Biochemist: How does a small helical protein grip a surface where charged side chains, aromatic rings and exposed backbone lie side by side? The target is a TIR domain-containing protein from Alphaproteobacteria, and the binder has 67 residues.

Target: MDEQVYDIFITHAWRYHDDWTRLSDLLDATLKSSWRNFSVPWYDPGLDPNTEVGRQRVHLWLEQQIAPTCAVILLSSVFESKSARKWILLEVEMARKYGKRIIGLPAHGAEAMMPEAAELVDLRVGWDATQIVAALPAPEPAASPLR

Starting binder: RAELERRAREALERGQLNYMVMVLLIEEYFPPEAAPRAIARIDELWPEYGGTPEGRFELLMKVVGEF

Predicted structure:
């Protein structure tokens, strides 16, 4: 069986949330080494977006994390913070620039995503490992004549 | 090197040692000409080590030691 590795970005603000950790743990338990987590919520560089250098570095930072992935998972709970919304919208914008599927997950314990977050995603899943994995696009393996 | 290990252990203890953290630590502490090769080595060994936080730490330390 060929090794398929899902490269996934999970939306975050400049600090991480309980749902980010919950999803990371769920995917570790479910996919083990068949996924790589491209999100780093605790690694806030403290950049000033009002300077040209700061804006450029924020965009490069997001590009490095999102462009290589096969999918982006948007956490409704992170979108609820007003201070986080502009950051999350940049993450969504970058995902769309690179054609990434955006998969929405409601706040843990909630029945549905908040409407504003639901409008940003391509599809919605629940807190169920089978649903989440089924929503992931199949990653393309590295180019190989034998495969 | 000692500082990379300290930050990696701290991330491990907080449940935050994931793939991208490993990449960023390599990019921060390795010479620019070595970092791509170190990351490629991480990718190569990921099936064996990457499935657990402890395995990720072990993998990172192994790669640091090889370089």
């Amino acid at each position: 069986m060929d090794e398929q590795v899902y490269d996934i970005f999970i939306t975050h603000a400049w600090r991480y949330h309980d749902d980010w950790t919950r999803l990371s743990d769920l995917l570790d338990a479910t996919l083990k080494s068949s996924w790589r987590n491209f999100s780093v919520p605790w690694y806030d560089p403290g950049l000033d977006p009002n300077t040209e250098v700061g804006r450029q570095r924020v965009h490069l930072w997001l590009e490095q994390q999102i462009a290589p992935t096969c999918a982006v998972i948007l956490l409704s709970s992170v979108f609820e913070s007003k201070s986080a919304r502009k950051w999350i919208l940049l993450e969504v914008e970058m995902a769309r620039k690179y054609g990434k599927r955006i998969i929405g997950l409601p706040a843990h314990g909630a029945e549905a995503m908040m409407p504003e977050a639901a409008e940003l995603v391509d599809l919605r899943v629940g807190w169920d490992a089978t649903q989440i994995v089924a929503a992931l696009p199949a990653p393309e393996p590295a180019a190989s004549p034998l495969r | 090197r000692a500082e990379l290990e300290r930050r990696a252990r701290e991330a491990l203890e907080r449940g935050q040692l994931n793939y991208m953290v490993m990449v960023l630590l390599i990019e921060e502490y390795f010479p620019p000409e070595a970092a791509p090769r170190a990351i490629a080595r991480i990718d190569e060994l990921w099936p064996e080590y990457g499935g657990t936080p402890e395995g990720r730490f072990e993998l990172l330390m192994k790669v640091v030691g090889e370089f």

Structural biologist: It has to replace the water around the polar groups while fitting against the rings. All structures and binding effects here are computed estimates, untested by experiment.

Biochemist: What happens to binding with glycine in place of the binder's Met20 and valine in place of its Asp43? Met20, in helix 2, pairs backbones with target Asn37 and packs against target Phe38, Val40 and Gln65. Asp43, in helix 3, forms a salt bridge with target Arg36.

Structural biologist: Predicted binding gets much weaker, and no reliable pose emerges. Losing packing and a charge pair together may be too much, but I can't apportion blame.

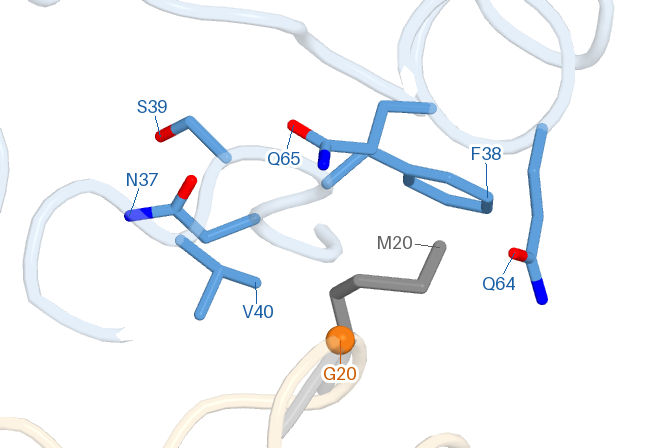
Glycine in place of Met20, overlaid on the earlier pose near target Asn37, Phe38 and Val40, with the old side chain gray, the new orange and target residues blue. In every panel, a dashed line is a polar contact in that particular model; the text follows the consensus of the predictions, so the two can differ.

Biochemist: Is the effect positive, negative or null if that glycine comes instead with arginine in place of Glu10, a helix 1 residue without steady target contact?

Structural biologist: Positive, in the prediction, so both swaps carry forward. Arg10 makes no steady contact either. Gly20 keeps the backbone pairing, and binder Asn18 gains a hydrogen bond to the backbone of target Asn37. Less bulk may let the backbones settle together, though neither swap is isolated.

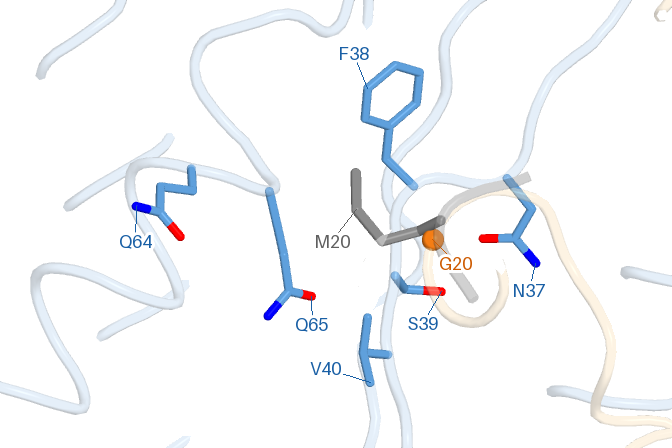
Glycine in place of Met20, near target Asn37, Phe38 and Val40.

Biochemist: Is complex formation favoured by glutamine in place of Arg14 and leucine in place of Arg56? Arg14 has no lasting contact, while Arg56, in helix 4, pairs with target Asp28.

Structural biologist: It is computed to be disfavoured. Neither new residue engages, and hydrogen bonds from binder Asn18 to target Asn37 and binder Pro47 to target Ser33 disappear. The lost salt bridge is a plausible cause.

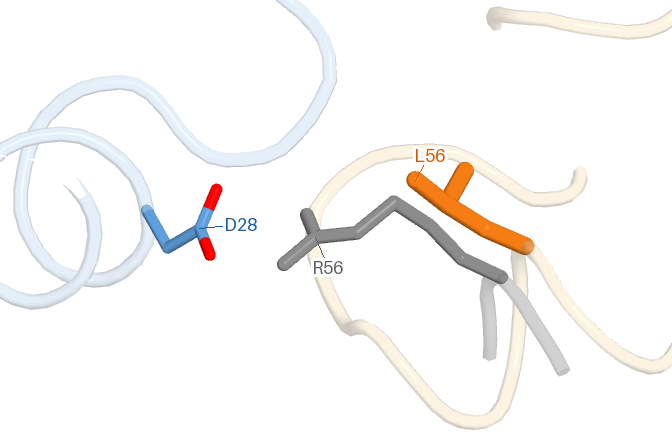
Leucine in place of Arg56, with target Asp28.

Biochemist: Does a candidate with isoleucine in place of Leu25 and glutamate in place of Gly51 outperform the best design so far? Leu25 has no steady contact, and Gly51, in a loop, grazes target Asp28, Lys32 and Ser33.

Structural biologist: No, it is predicted to underperform. Ile25 stays out of contact, while Glu51 gains a salt bridge to target Lys32. The contacts don't explain the decline.

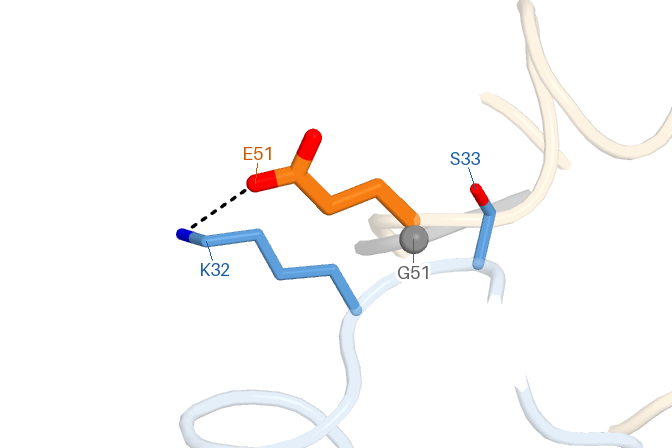
Glutamate in place of Gly51, with target Lys32 and Ser33.

Biochemist: Are proline in place of Arg7 and arginine in place of Glu27 deleterious? Arg7, in helix 1, rests on target Trp42, and Glu27 holds no contact.

Structural biologist: No, the pair is modelled as advantageous, and both stay. Pro7 loses the contact and Arg27 only brushes target Gln64, so the interface offers no clear explanation.

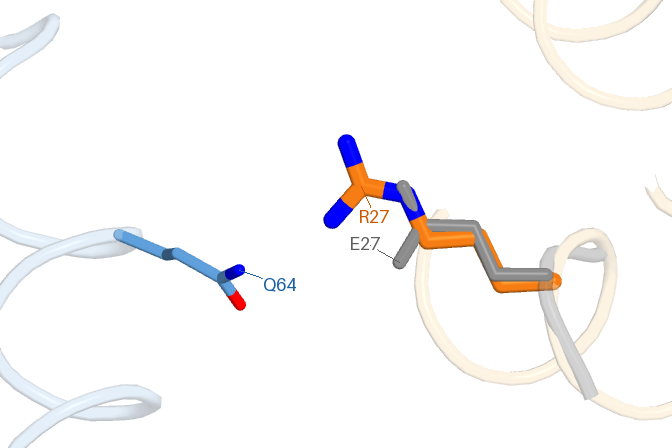
Arginine in place of Glu27, with target Gln64.

Biochemist: What happens with leucine in place of Gln16 and threonine in place of Tyr19? Gln16, in a loop, lies against target Tyr16, and Tyr19, in helix 2, against target Arg36 and Phe38.

Structural biologist: Expected binding gets far weaker. Leu16 moves to target Trp20, which binder Asn18 leaves. Thr19 keeps both partners, reaches target Leu146 and pairs backbones with target Asn37. Even so, it may be a poor substitute for a broad ring.

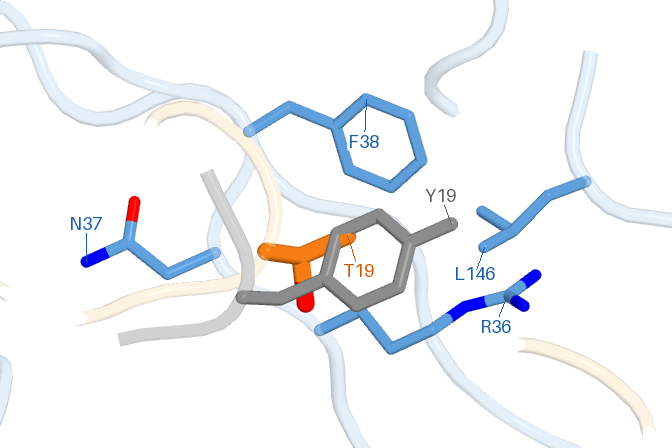
Threonine in place of Tyr19, with target Arg36, Asn37, Phe38 and Leu146.

Biochemist: What is the effect of methionine in place of Tyr19, with leucine in place of Pro53, which skims target Asp28 from helix 4?

Structural biologist: Strongly negative, as modelled. Met19 keeps the same partners, Leu53 has none, and the pose shifts, breaking binder Asn18's bond to target Asn37. Perhaps a flexible chain positions the binder less well than a ring.

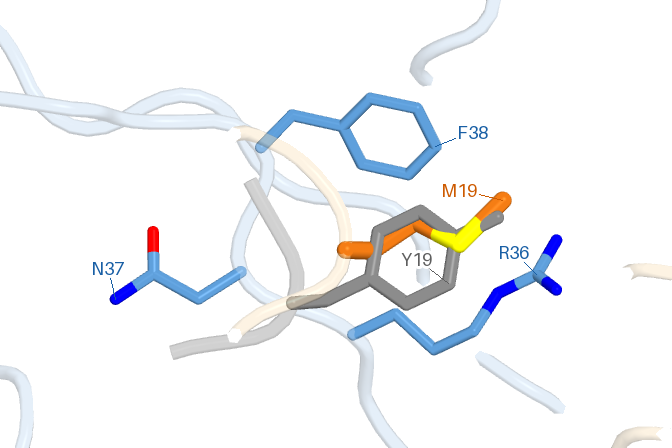
Methionine in place of Tyr19, with target Arg36, Asn37 and Phe38.

Biochemist: Is the complex favoured by serine in place of Gly51, beside target Lys32, and asparagine in place of Arg56, the partner of target Asp28?

Structural biologist: The prediction disfavours it. Ser51 hydrogen-bonds to target Asp28 and the backbone of target Lys32, but Asn56 loses contact. Those bonds apparently can't replace the salt bridge.

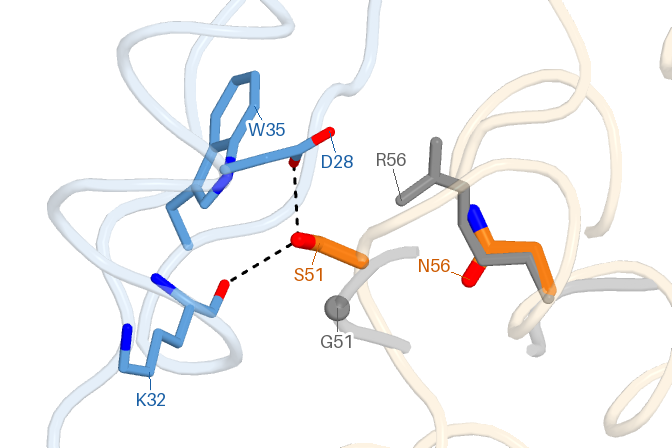
Serine in place of Gly51 and asparagine in place of Arg56, near target Asp28, Lys32 and Trp35, with the old binder overlaid on the new pose.

Biochemist: Do phenylalanine in place of Tyr19, on target Arg36 and Phe38, and glutamine in place of Gly20, which makes only its backbone pairing, beat the best design so far?

Structural biologist: No, predicted binding is weaker. Phe19 keeps the ring's partners and Gln20 packs against target Phe38 and Val40, but binder Asn18 loses its bond to target Asn37. I suspect the added bulk at 20.

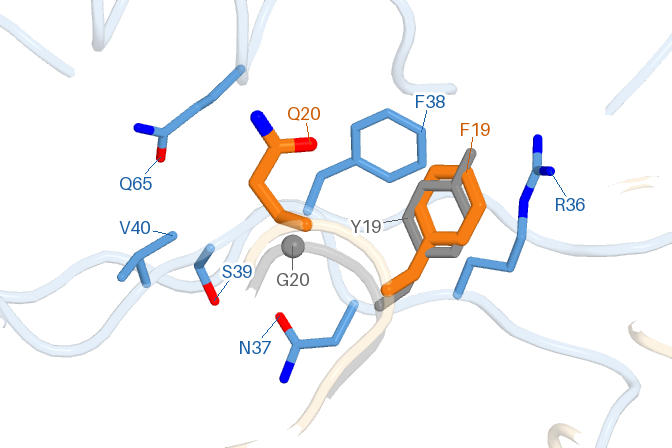
Glutamine in place of Gly20 and phenylalanine in place of Tyr19, with target Arg36, Asn37, Phe38 and Val40.

Biochemist: Are tryptophan in place of Gly20 and threonine in place of Gly51, two glycines lying by target Asn37 and Lys32 respectively, deleterious?

Structural biologist: Yes, by the prediction. Trp20 reaches target Phe38, Val40, Gln64 and Gln65, and Thr51 meets target Lys32. Yet the pose shifts and the same Asn18 bond goes, suggesting that extra packing costs backbone fit.

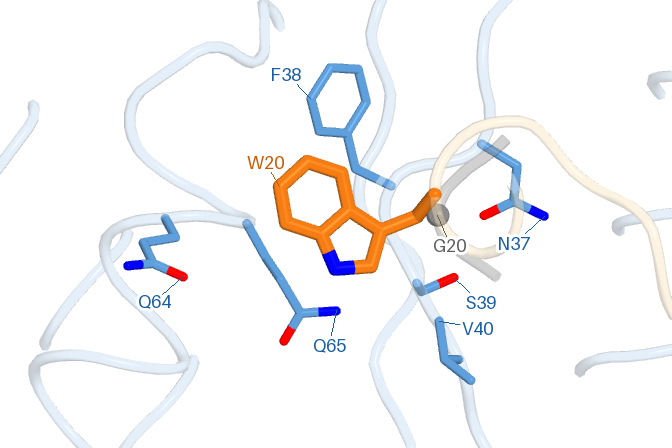
Tryptophan in place of Gly20, with target Phe38, Val40, Gln64 and Gln65.

Biochemist: What happens with aspartate in place of Gly20, at the backbone pairing, and proline in place of Arg56, at the salt bridge?

Structural biologist: Computed binding drops sharply, leaving no dependable pose. Burying a carboxylate could be costly, and proline removes the charge pair and may distort helix 4.

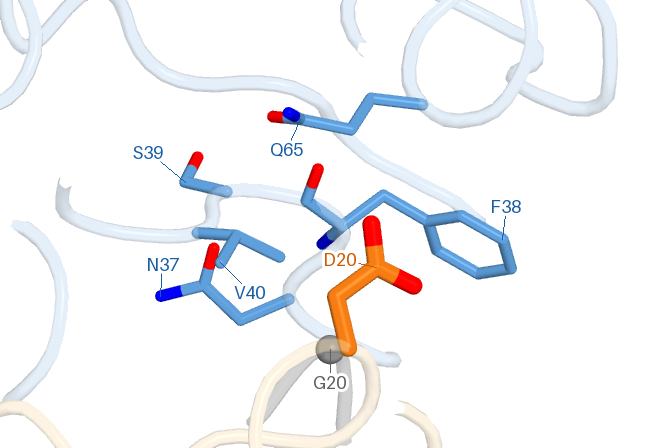
Aspartate in place of Gly20, near target Asn37, Phe38 and Val40.

Biochemist: What is the effect of isoleucine in place of Tyr19 and asparagine in place of Val21? The ring covers target Arg36 and Phe38, while Val21 lightly touches target Tyr16 and Val40.

Structural biologist: Very negative for predicted affinity. Ile19 keeps its partners and Asn21 grazes target Val40, Trp42 and Tyr43. The pose shifts, and binder Trp46 loses its hydrogen bond to target Ser33. Either the missing ring or an amide in a hydrophobic spot could be responsible.

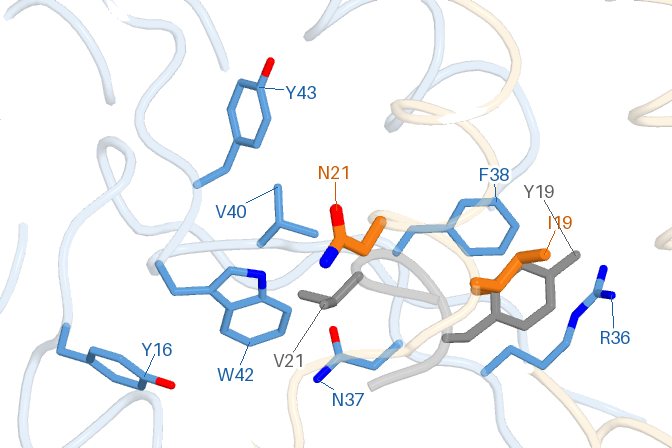
Isoleucine in place of Tyr19 and asparagine in place of Val21, with target Arg36, Phe38, Val40, Trp42 and Tyr43.

Biochemist: Is the complex favoured by isoleucine in place of that Val21, with serine in place of Gly50, which just reaches target Lys32 and Ser33 from helix 3?

Structural biologist: It is disfavoured in the model. Ile21 packs against target Val40 and Trp42, and Ser50 remains peripheral. Nothing there accounts for the loss.

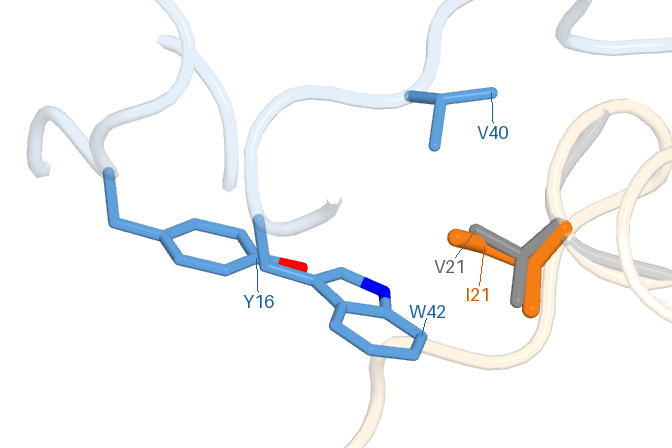
Isoleucine in place of Val21, with target Tyr16, Val40 and Trp42.

Biochemist: Do tyrosine in place of Arg27 and alanine in place of Gly51 outperform the best design so far? The old residues only skirt the target, near its Gln64 and Lys32.

Structural biologist: No, the two designs are predicted to perform alike, so neither swap is kept. Tyr27 makes no steady contact and Ala51 leans on target Lys32, probably a minor addition.

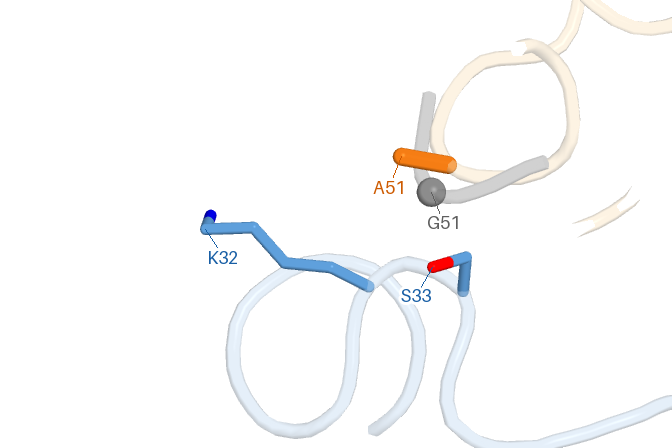
Alanine in place of Gly51, with target Lys32 and Ser33.

Biochemist: Are leucine in place of Tyr19 and glutamate in place of Gly20 deleterious, where the binder meets target Arg36, Asn37 and Phe38?

Structural biologist: Yes, severely in the prediction, with no trustworthy pose. Losing the ring and crowding a charge against the target may both contribute.

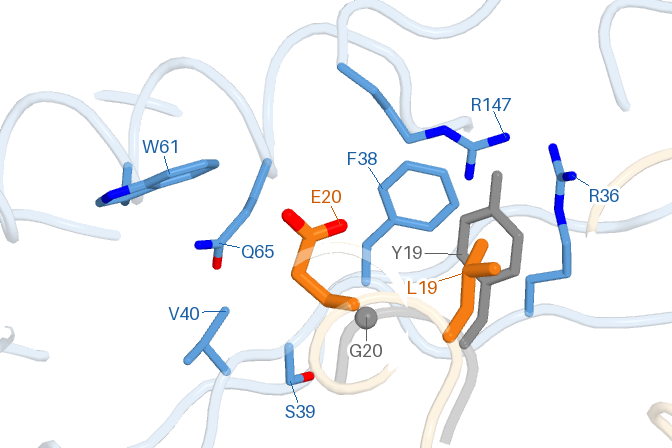
Glutamate in place of Gly20 and leucine in place of Tyr19, near target Arg36, Phe38, Val40 and Trp61.

Biochemist: What happens with phenylalanine in place of Tyr19 and valine in place of Asp43? The tyrosine packs against target Arg36 and Phe38, and the aspartate pairs with that arginine.

Structural biologist: Predicted binding improves, and both are kept. Phe19 retains its partners and joins Val43 against target Leu146, while binder Pro47 meets target Glu3. A small hydrophobic cluster may outweigh the lost salt bridge. Each swap appeared earlier in a losing candidate, so context seems to matter.

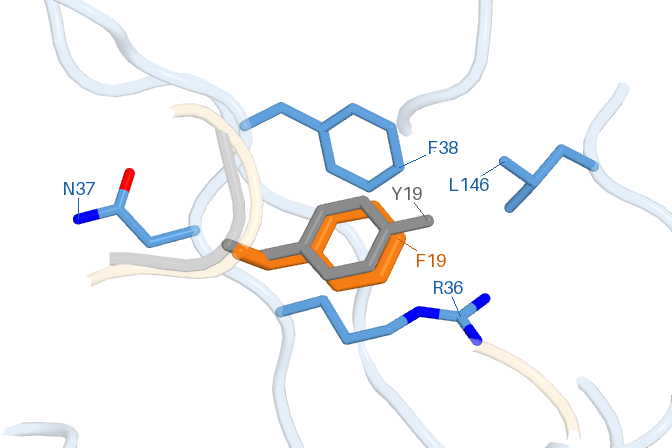
Phenylalanine in place of Tyr19, with target Arg36, Asn37, Phe38 and Leu146.

Biochemist: Which design is best overall?

Structural biologist: That one, predicted to bind far better than the start. It carries Pro7, Arg10, Phe19, Gly20, Arg27 and Val43.

Final binder: RAELERPARRALERGQLNFGVMVLLIREYFPPEAAPRAIARIVELWPEYGGTPEGRFELLMKVVGEF

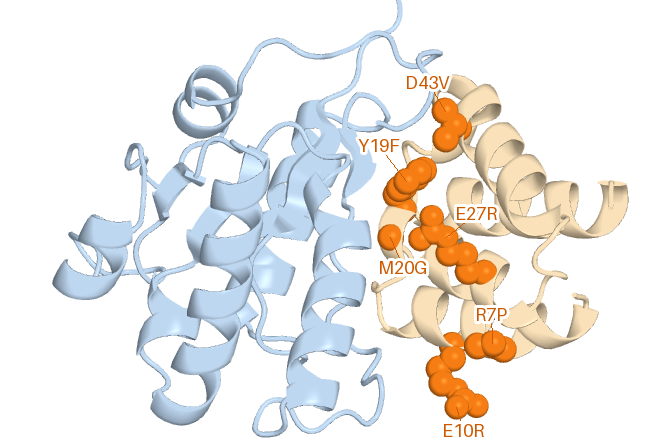
The final complex, with the target pale blue, the binder pale orange and side chains that differ from the start as orange spheres.

Biochemist: So what does this target want?

Structural biologist: The predictions favor an aromatic ring at binder position 19 over target Arg36 and Phe38, with glycine at 20 and Asn18 bonding to the backbone around target Asn37. They favor Arg56 opposite target Asp28, and Val43 alongside Phe19 at target Leu146. Binder Trp46 and Pro47 hold target Ser33, while Val21, Leu24 and Glu28 cover target Trp42 and Tyr43, though of these only Val21 is varied.

Since swaps come in pairs, the warnings are inferences. Avoid non-aromatic residues at 19, bulk or negative charge at 20, and losing the arginine at 56. Added contacts at 21 or 51 bring no predicted gain in these candidates.